# Designing a minibinder for a peptidoglycan binding-like domain

The binder covers a helical stretch near the C-terminus of its target, a peptidoglycan binding-like domain-containing protein from Hyphomicrobiales. Nonpolar side chains share this surface with a threonine, a glutamine and a glutamate. Every structure and every verdict on binding here comes from computation, not from experiment.

Target sequence: MTEPDSWGSGATSAAGTKTPQGATLVSRAQTLLNKLGYDVGVPDGLAGEKTRTGVKRFQERNGLAQTGEVTIPLVTQLEALAS

Starting binder, 94 residues: SAAERRRSLLILANILTVLEAAKGGFTKKDIAILANADKSGRKEDIANAIVKLAKKYGKGSPLLEGITEKEMKAATAENREDAMLFIEYVLANQ

The two are predicted to dock like this:
Amino acid sequence: MTEPDSWGSGATSAAGTKTPQGATLVSRAQTLLNKLGYDVGVPDGLAGEKTRTGVKRFQERNGLAQTGEVTIPLVTQLEALAS
Amino acid sequence: SAAERRRSLLILANILTVLEAAKGGFTKKDIAILANADKSGRKEDIANAIVKLAKKYGKGSPLLEGITEKEMKAATAENREDAMLFIEYVLANQ
């Protein structure tokens, strides 16, 4: 079974981390957060405490509600800022 | 340019933030609009669907202040992959 190579491979349950597509979104967020200097550890697709803390720190610095949640809008914003 | 790409992604991020907050209240018609765009896959159809909902749910939102309909459509069409992920997430959670 091959890993999807893009966002568009199948449906995404982005708010949850219990599907492979949700894990792909979390791993993408972790990669982007690390690139921006919010060390969240290995981009393993698991939204653990390091990831939640890094998301909250990113949200705080960018004037966003500090939910700690990886969502599609968050990843789009991370893509913008890491570009 | 890199600045144009950054602005484009930030516009889409604002649109999707509005829609993410509103998605629990999407009507059957709203879902059908998204489903038809997803089935089409064309970037223009996806942009039209997303912007139609952004206009409906984003009235008065400071996140969309100063952003024209043309800019919203362009940002969505240019970043179709992010927009489609959102659509498919919404459809999967019906």

Two binder helices form the starting interface. Along helix 1, R6, L9 and L10 gather around target A80, L12 and A13 rest against target T76, and L16 and E20 meet target P73. In helix 5, D82 hydrogen-bonds to target T76, F86 and Y89 lie against target I72, and L85 reaches target W7.

Each round is compared with the baseline, the best design so far. Mutated positions always belong to the binder.

## Round 1

Mutating T to M at position 17, E to M at position 20 and F to G at position 86 is predicted to impair binding. M17 reaches target L64, P73 and Q77, where threonine only grazed P73, and M20 keeps the contact with P73. Glycine, however, nearly lets go of target I72, and the binder shifts, losing the hydrogen bond from its D82 to target T76. These losses may outweigh the new packing.

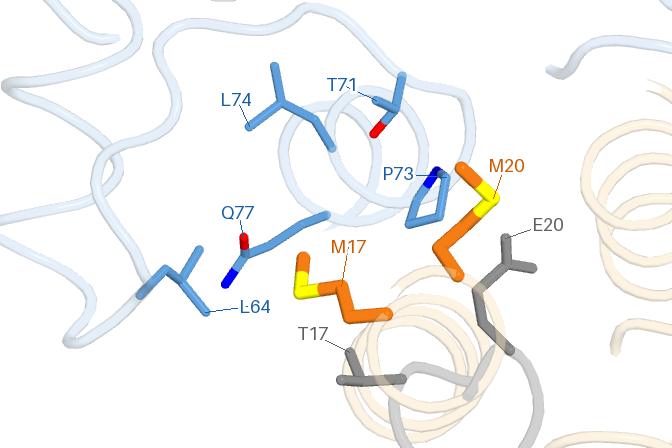
T to M at position 17 and E to M at position 20 near target L64, P73 and Q77, with old side chains gray, new ones orange and target residues blue. The close-ups each come from a single predicted structure, whose polar contacts are dashed; the discussion ignores those that don't recur across predictions.

## Round 2

With T to V at position 17 and E to A at position 88, predicted binding is much weaker. Valine, a nonpolar lookalike of threonine, only brushes target P73 and Q77, and position 88 has no lasting contact before or after. Binder D82 loses its packing against target T76, but such small changes do not explain so large a drop.

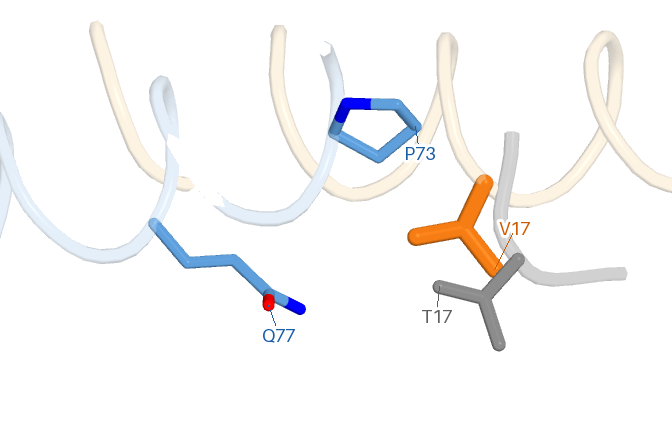
T to V at position 17, beside target P73 and Q77.

## Round 3

The variant with T to N at position 17 and D to N at position 82 comes out ahead in the prediction. N17 only skims target P73 and Q77. Binder D82 sat close to target E79, negative beside negative, whereas N82 keeps the hydrogen bond to target T76 and adds one to E79. Replacing repulsion with a hydrogen bond is a plausible explanation, though neither mutation is tested alone. Both enter the baseline.

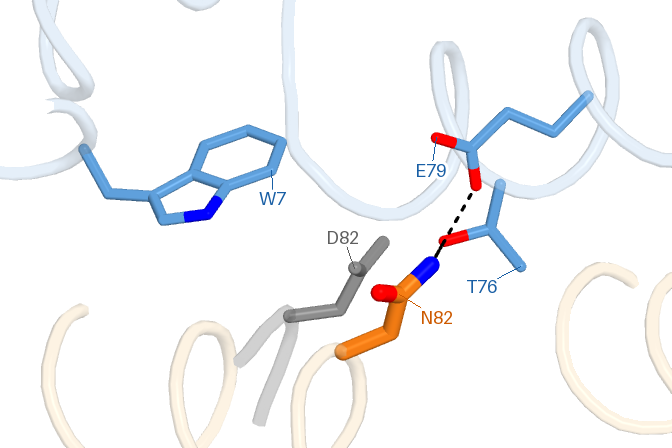
D to N at position 82, with target W7, T76 and E79.

## Round 4

Changing G to K at position 24 and R to K at position 80 is predicted to improve binding. Neither position touches the target consistently, before or after, so contacts do not account for the gain. Lysine suits a helix better than glycine does, which might steady helix 1. Both lysines are carried forward.

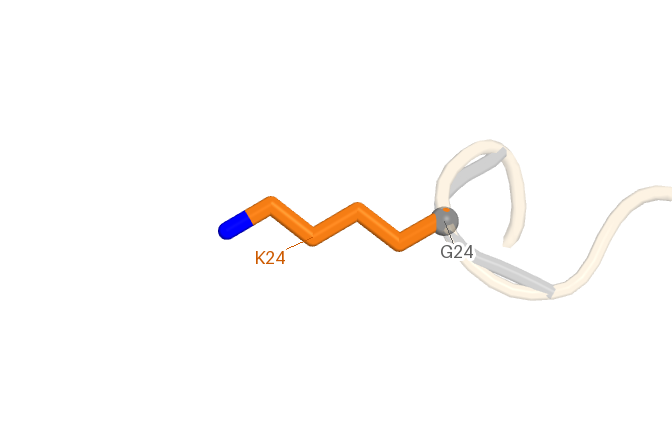
G to K at position 24, with the old binder overlaid on the new pose and no target residue near enough to draw.

## Round 5

Combining R to N at position 6, L to H at position 16 and N to Q at position 82 ranks far worse. The variant has no reliable placement on the target, so its contacts are unknown. In the baseline, binder R6 meets target A80, L16 covers target P73, and N82 bonds to target T76 and E79. Polar histidine may suit the proline ring poorly, and glutamine may overreach those bonds.

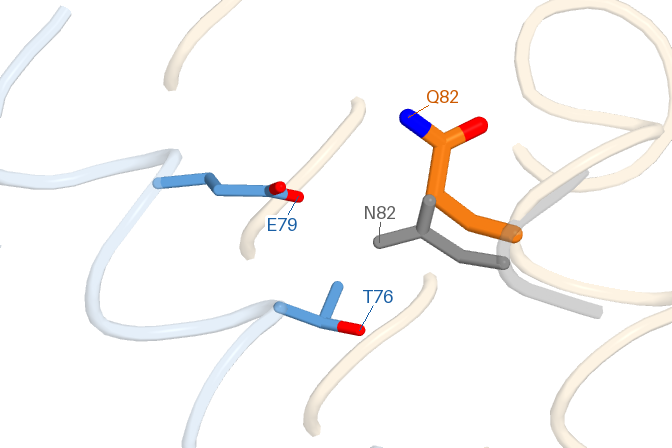
N to Q at position 82, overlaid on the earlier design's pose beside target T76 and E79.

## Round 6

A design carrying A to Q at position 13, N to H at position 17 and F to M at position 86 scores far below the baseline. Its binding mode is uncertain. Binder A13 had nestled against target T76 and Q77, N17 had lightly touched the target around P73, and F86 had covered target I72. Glutamine may crowd the alanine's site, but any of the three could be responsible.

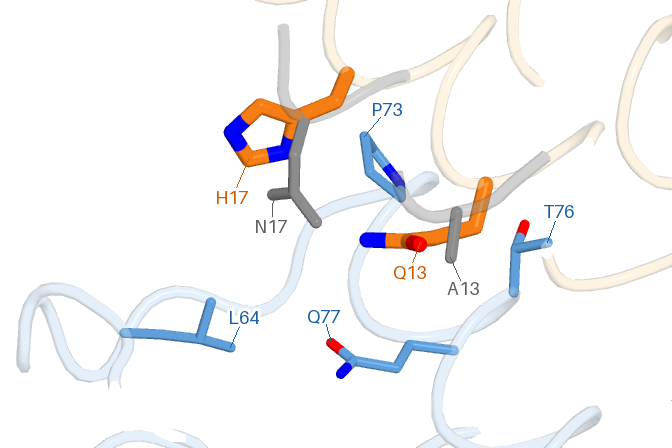
A to Q at position 13 and N to H at position 17, near target L64, P73, T76 and Q77.

## Round 7

After L to A at position 9 and A to T at position 13, the design falls far behind in the prediction. The shortened residue 9 keeps target A80 but no longer reaches E79. T13 hydrogen-bonds to the backbone of target Q77 yet gives up T76, and binder E20 loses target P73. The new bond apparently cannot make up for thinner packing along helix 1.

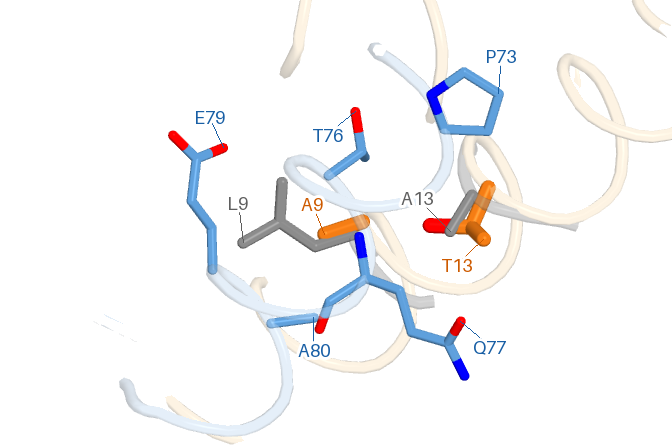
A to T at position 13 and L to A at position 9, along target P73, T76, Q77, E79 and A80.

## Round 8

With L to W at position 85 and E to R at position 88, the design ranks worse. Binder L85 touches target W7 and I72; tryptophan keeps I72 but trades W7 for target P20. R88 grazes target Q21, where glutamate had no regular partner. The large ring may fit less well, although the charge reversal could also matter.

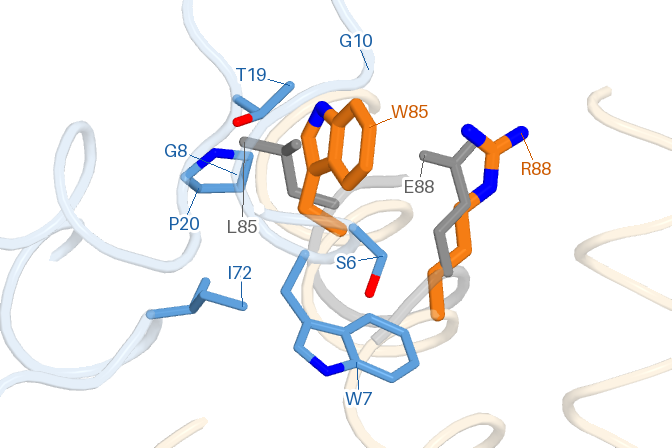
L to W at position 85 and E to R at position 88, with target W7, P20 and I72 among the residues shown.

## Round 9

Together, R to N at position 6, L to V at position 9 and L to A at position 85 are predicted to impair binding severely. N6 leaves target A80 to hydrogen-bond with target S83, V9 exchanges target E79 for T76, and A85 keeps target I72 but loses W7. The binder moves, and although its N17 gains a bond to target Q77, its E20 approaches the similarly charged target E69. Reduced leucine packing and this repulsion may both contribute.

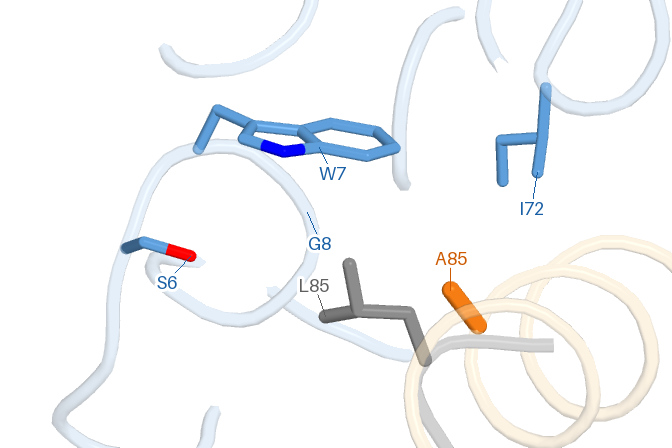
L to A at position 85, near target S6, W7, G8 and I72.

## Round 10

For R to K at position 6 with N to Y at position 82, predicted binding is weaker. K6 contacts target L81 instead of A80. Tyrosine lies against target E79 and bonds to it, but loses the bond to T76, suggesting that it is too long to bridge the pair. Binder F86 also leaves target I72, and binder E20 nears target E69.

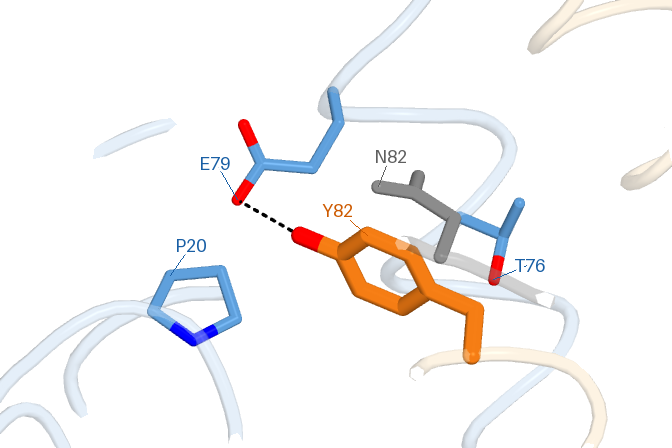
N to Y at position 82, with target P20, T76 and E79.

## Round 11

The combination of L to K at position 63, M to R at position 84 and Y to D at position 89 scores above the baseline. K63, in a binder loop, now brushes target G63 and L64, while position 84 remains without a regular partner. D89 sits against target I72, which tyrosine only grazed in the baseline, and binder N17 gains a hydrogen bond to target Q77. Aspartate is no natural partner for isoleucine, so the benefit may lie in a subtly better seating of the binder. All three mutations are kept.

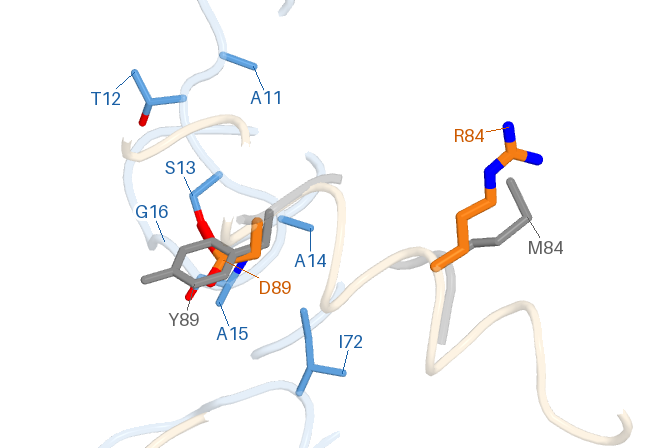
Y to D at position 89 and M to R at position 84, with target A11 through G16 and I72.

## Round 12

Introducing L to N at position 12, L to F at position 16 and E to Q at position 20 leaves predicted binding far weaker. No dependable complex emerges. Previously, binder L12 lay against target T76, while L16 and E20 met target P73. Asparagine removes nonpolar surface and phenylalanine adds rigid bulk, either of which could upset this face.

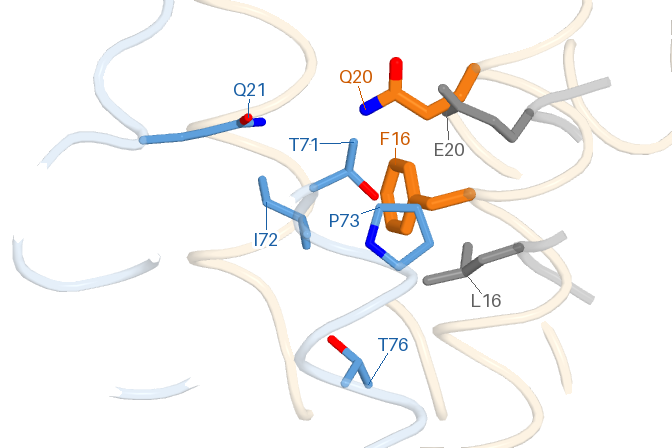
L to F at position 16 and E to Q at position 20, near target I72, P73 and T76.

## Round 13

The pair L to K at position 9 and E to R at position 20 ranks much worse. Again the binder cannot be placed with confidence. Lysine might seem a good partner for target E79, but the leucine it replaces also covers nonpolar A80, where a charge could be costly. Arginine meanwhile reverses the charge beside target P73.

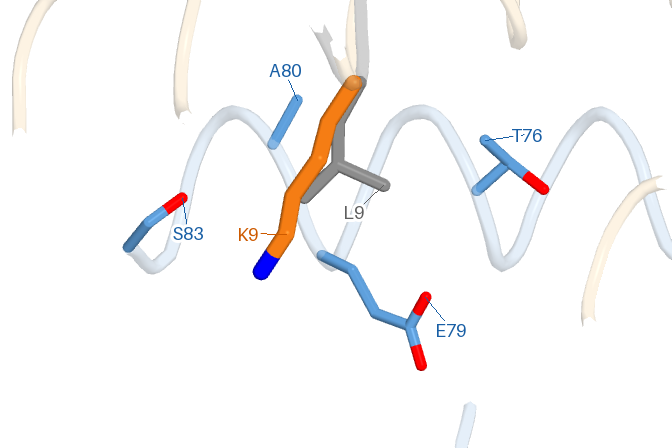
L to K at position 9, overlaid on the earlier design's pose near target T76, E79, A80 and S83.

## Round 14

With A to E at position 13 and E to Q at position 20, the variant comes out behind in the prediction. E13 adds target P73 to the alanine's contacts with T76 and Q77, but Q20 only skims target T71 and P73. Binder N17 loses its bond to target Q77, L85 leaves target I72, and F86 leaves P73, its baseline partner. A longer residue 13 may wedge the surfaces apart.

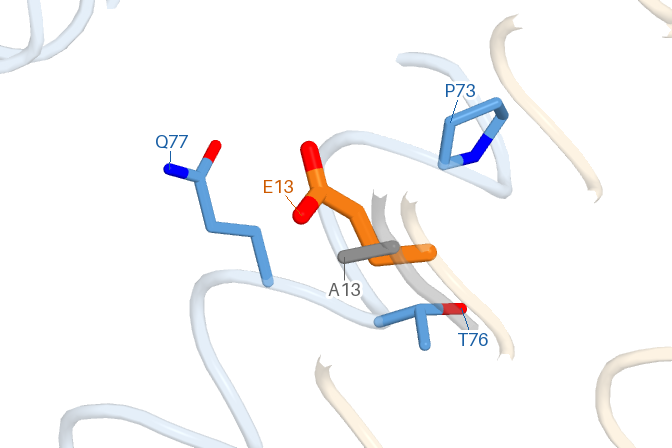
A to E at position 13, against target P73, T76 and Q77.

## Round 15

Mutating A to H at position 13 and N to H at position 82 puts the design far below the baseline in the prediction. H13 retains target T76 and Q77 and bonds to the backbone of P73. H82 touches target W7 and T76 but makes neither of the asparagine's hydrogen bonds. Binder N17 also loses its bond, and F86 its contact with target P73. The two rings seem to disrupt more than they add.

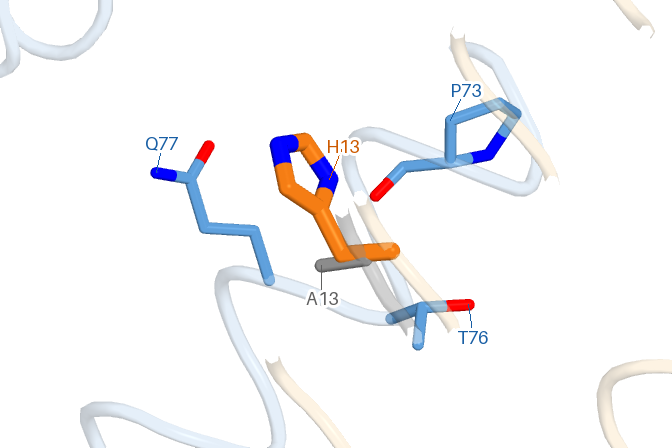
A to H at position 13, beside target P73, T76 and Q77.

## Round 16

Changing E to A at position 20 and F to I at position 86 weakens predicted binding. Alanine scarcely reaches target P73, and I86 contacts target I72 instead of P73. The bond from binder N17 to target Q77 disappears too. Leaving the proline less covered from both helices is a likely cost.

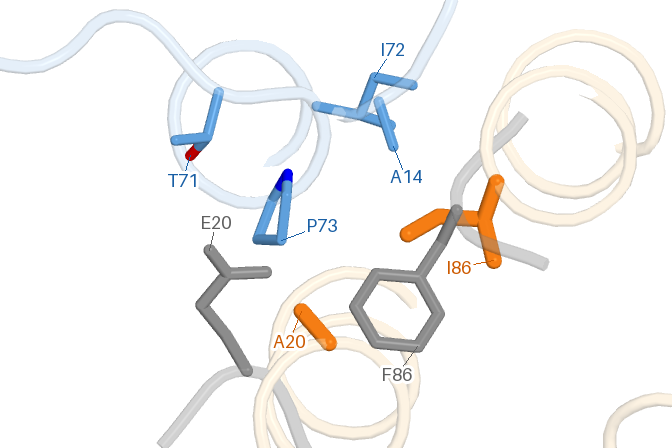
F to I at position 86 and E to A at position 20, near target A14, T71, I72 and P73.

## Round 17

With N to T at position 17 and Q to S at position 94, the design ranks about level with the baseline, which is retained. T17 grazes target P73 and lacks the bond to Q77, while position 94 has no consistent contact either way. Binder F86 loses target P73, and binder R6 gains target A80. The bond to Q77 therefore looks dispensable, which points indirectly to N82 as the more useful mutation of round 3.

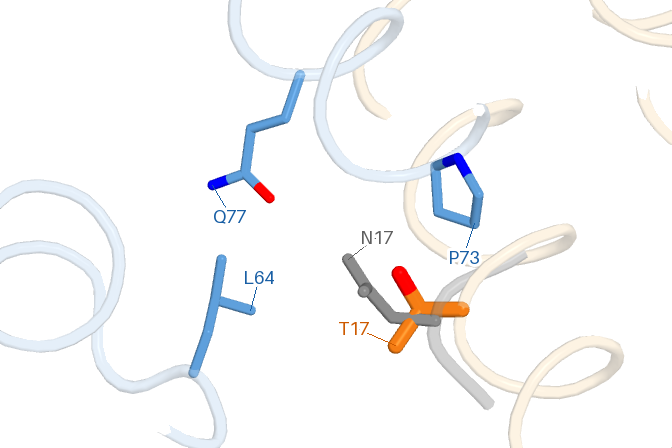
N to T at position 17, near target L64, P73 and Q77.

## Round 18

Substituting L to F at position 9 and L to W at position 12 is predicted to impair binding sharply. The model finds no trustworthy arrangement. The leucines had covered target T76, E79 and A80, and aromatic rings may be too bulky there despite being hydrophobic.

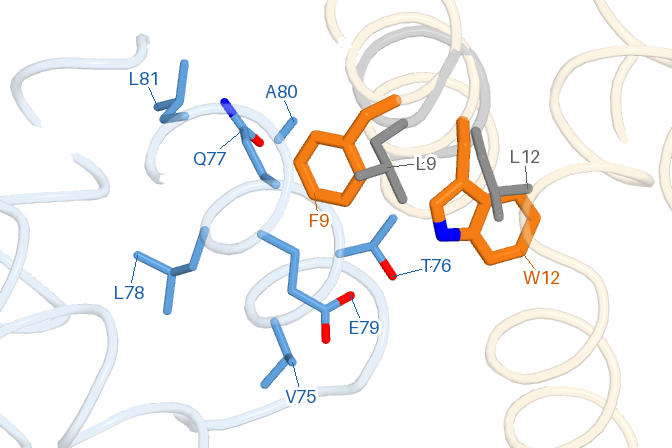
L to F at position 9 and L to W at position 12, overlaid on the earlier design's pose along target V75 through L81.

## The final design and what the target wants

The best design is that of round 11, carrying N17, K24, K63, K80, N82, R84 and D89. It ranks far better than the start, and its predicted interface is confident.

Final sequence: SAAERRRSLLILANILNVLEAAKKGFTKKDIAILANADKSGRKEDIANAIVKLAKKYGKGSPKLEGITEKEMKAATAENKENARLFIEDVLANQ

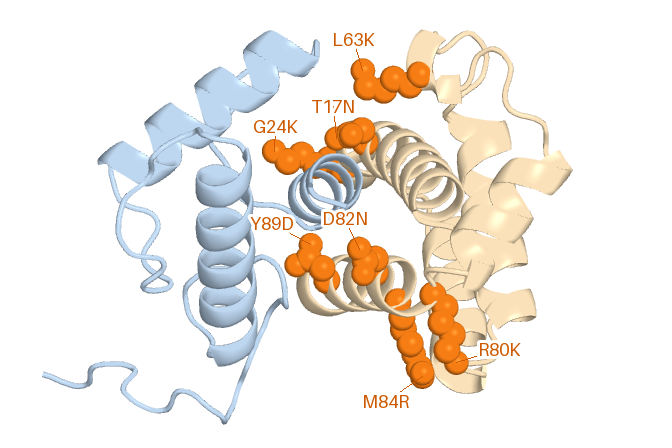
The final complex, with the target pale blue, the binder pale orange and side chains that differ from the start as orange spheres.

Because mutations always come in groups, the preferences at individual positions are inferences. On binder helix 1, the predictions favor leucines at 9, 12 and 16, covering target E79 and A80, T76, and P73 respectively. Binder L10 also meets target A80 but is never varied. Position 13 appears to need a small side chain against target T76 and Q77, since every variant with something larger than alanine scores lower. Glutamate remains preferred at 20, beside target P73, while 17 tolerates asparagine or threonine.

On helix 5, the predictions favor a short, neutral amide at 82, bonding to both target T76 and E79. They also favor binder L85 against target I72 and binder F86 against target P73, with aspartate accepted at 89.

The changes to avoid are a negative charge at 82 beside target E79, bulk at 13 or 82, and shrinking, enlarging or adding polarity to the interface leucines. An extra contact or hydrogen bond is no guarantee of stronger predicted binding when it comes at the expense of the existing fit.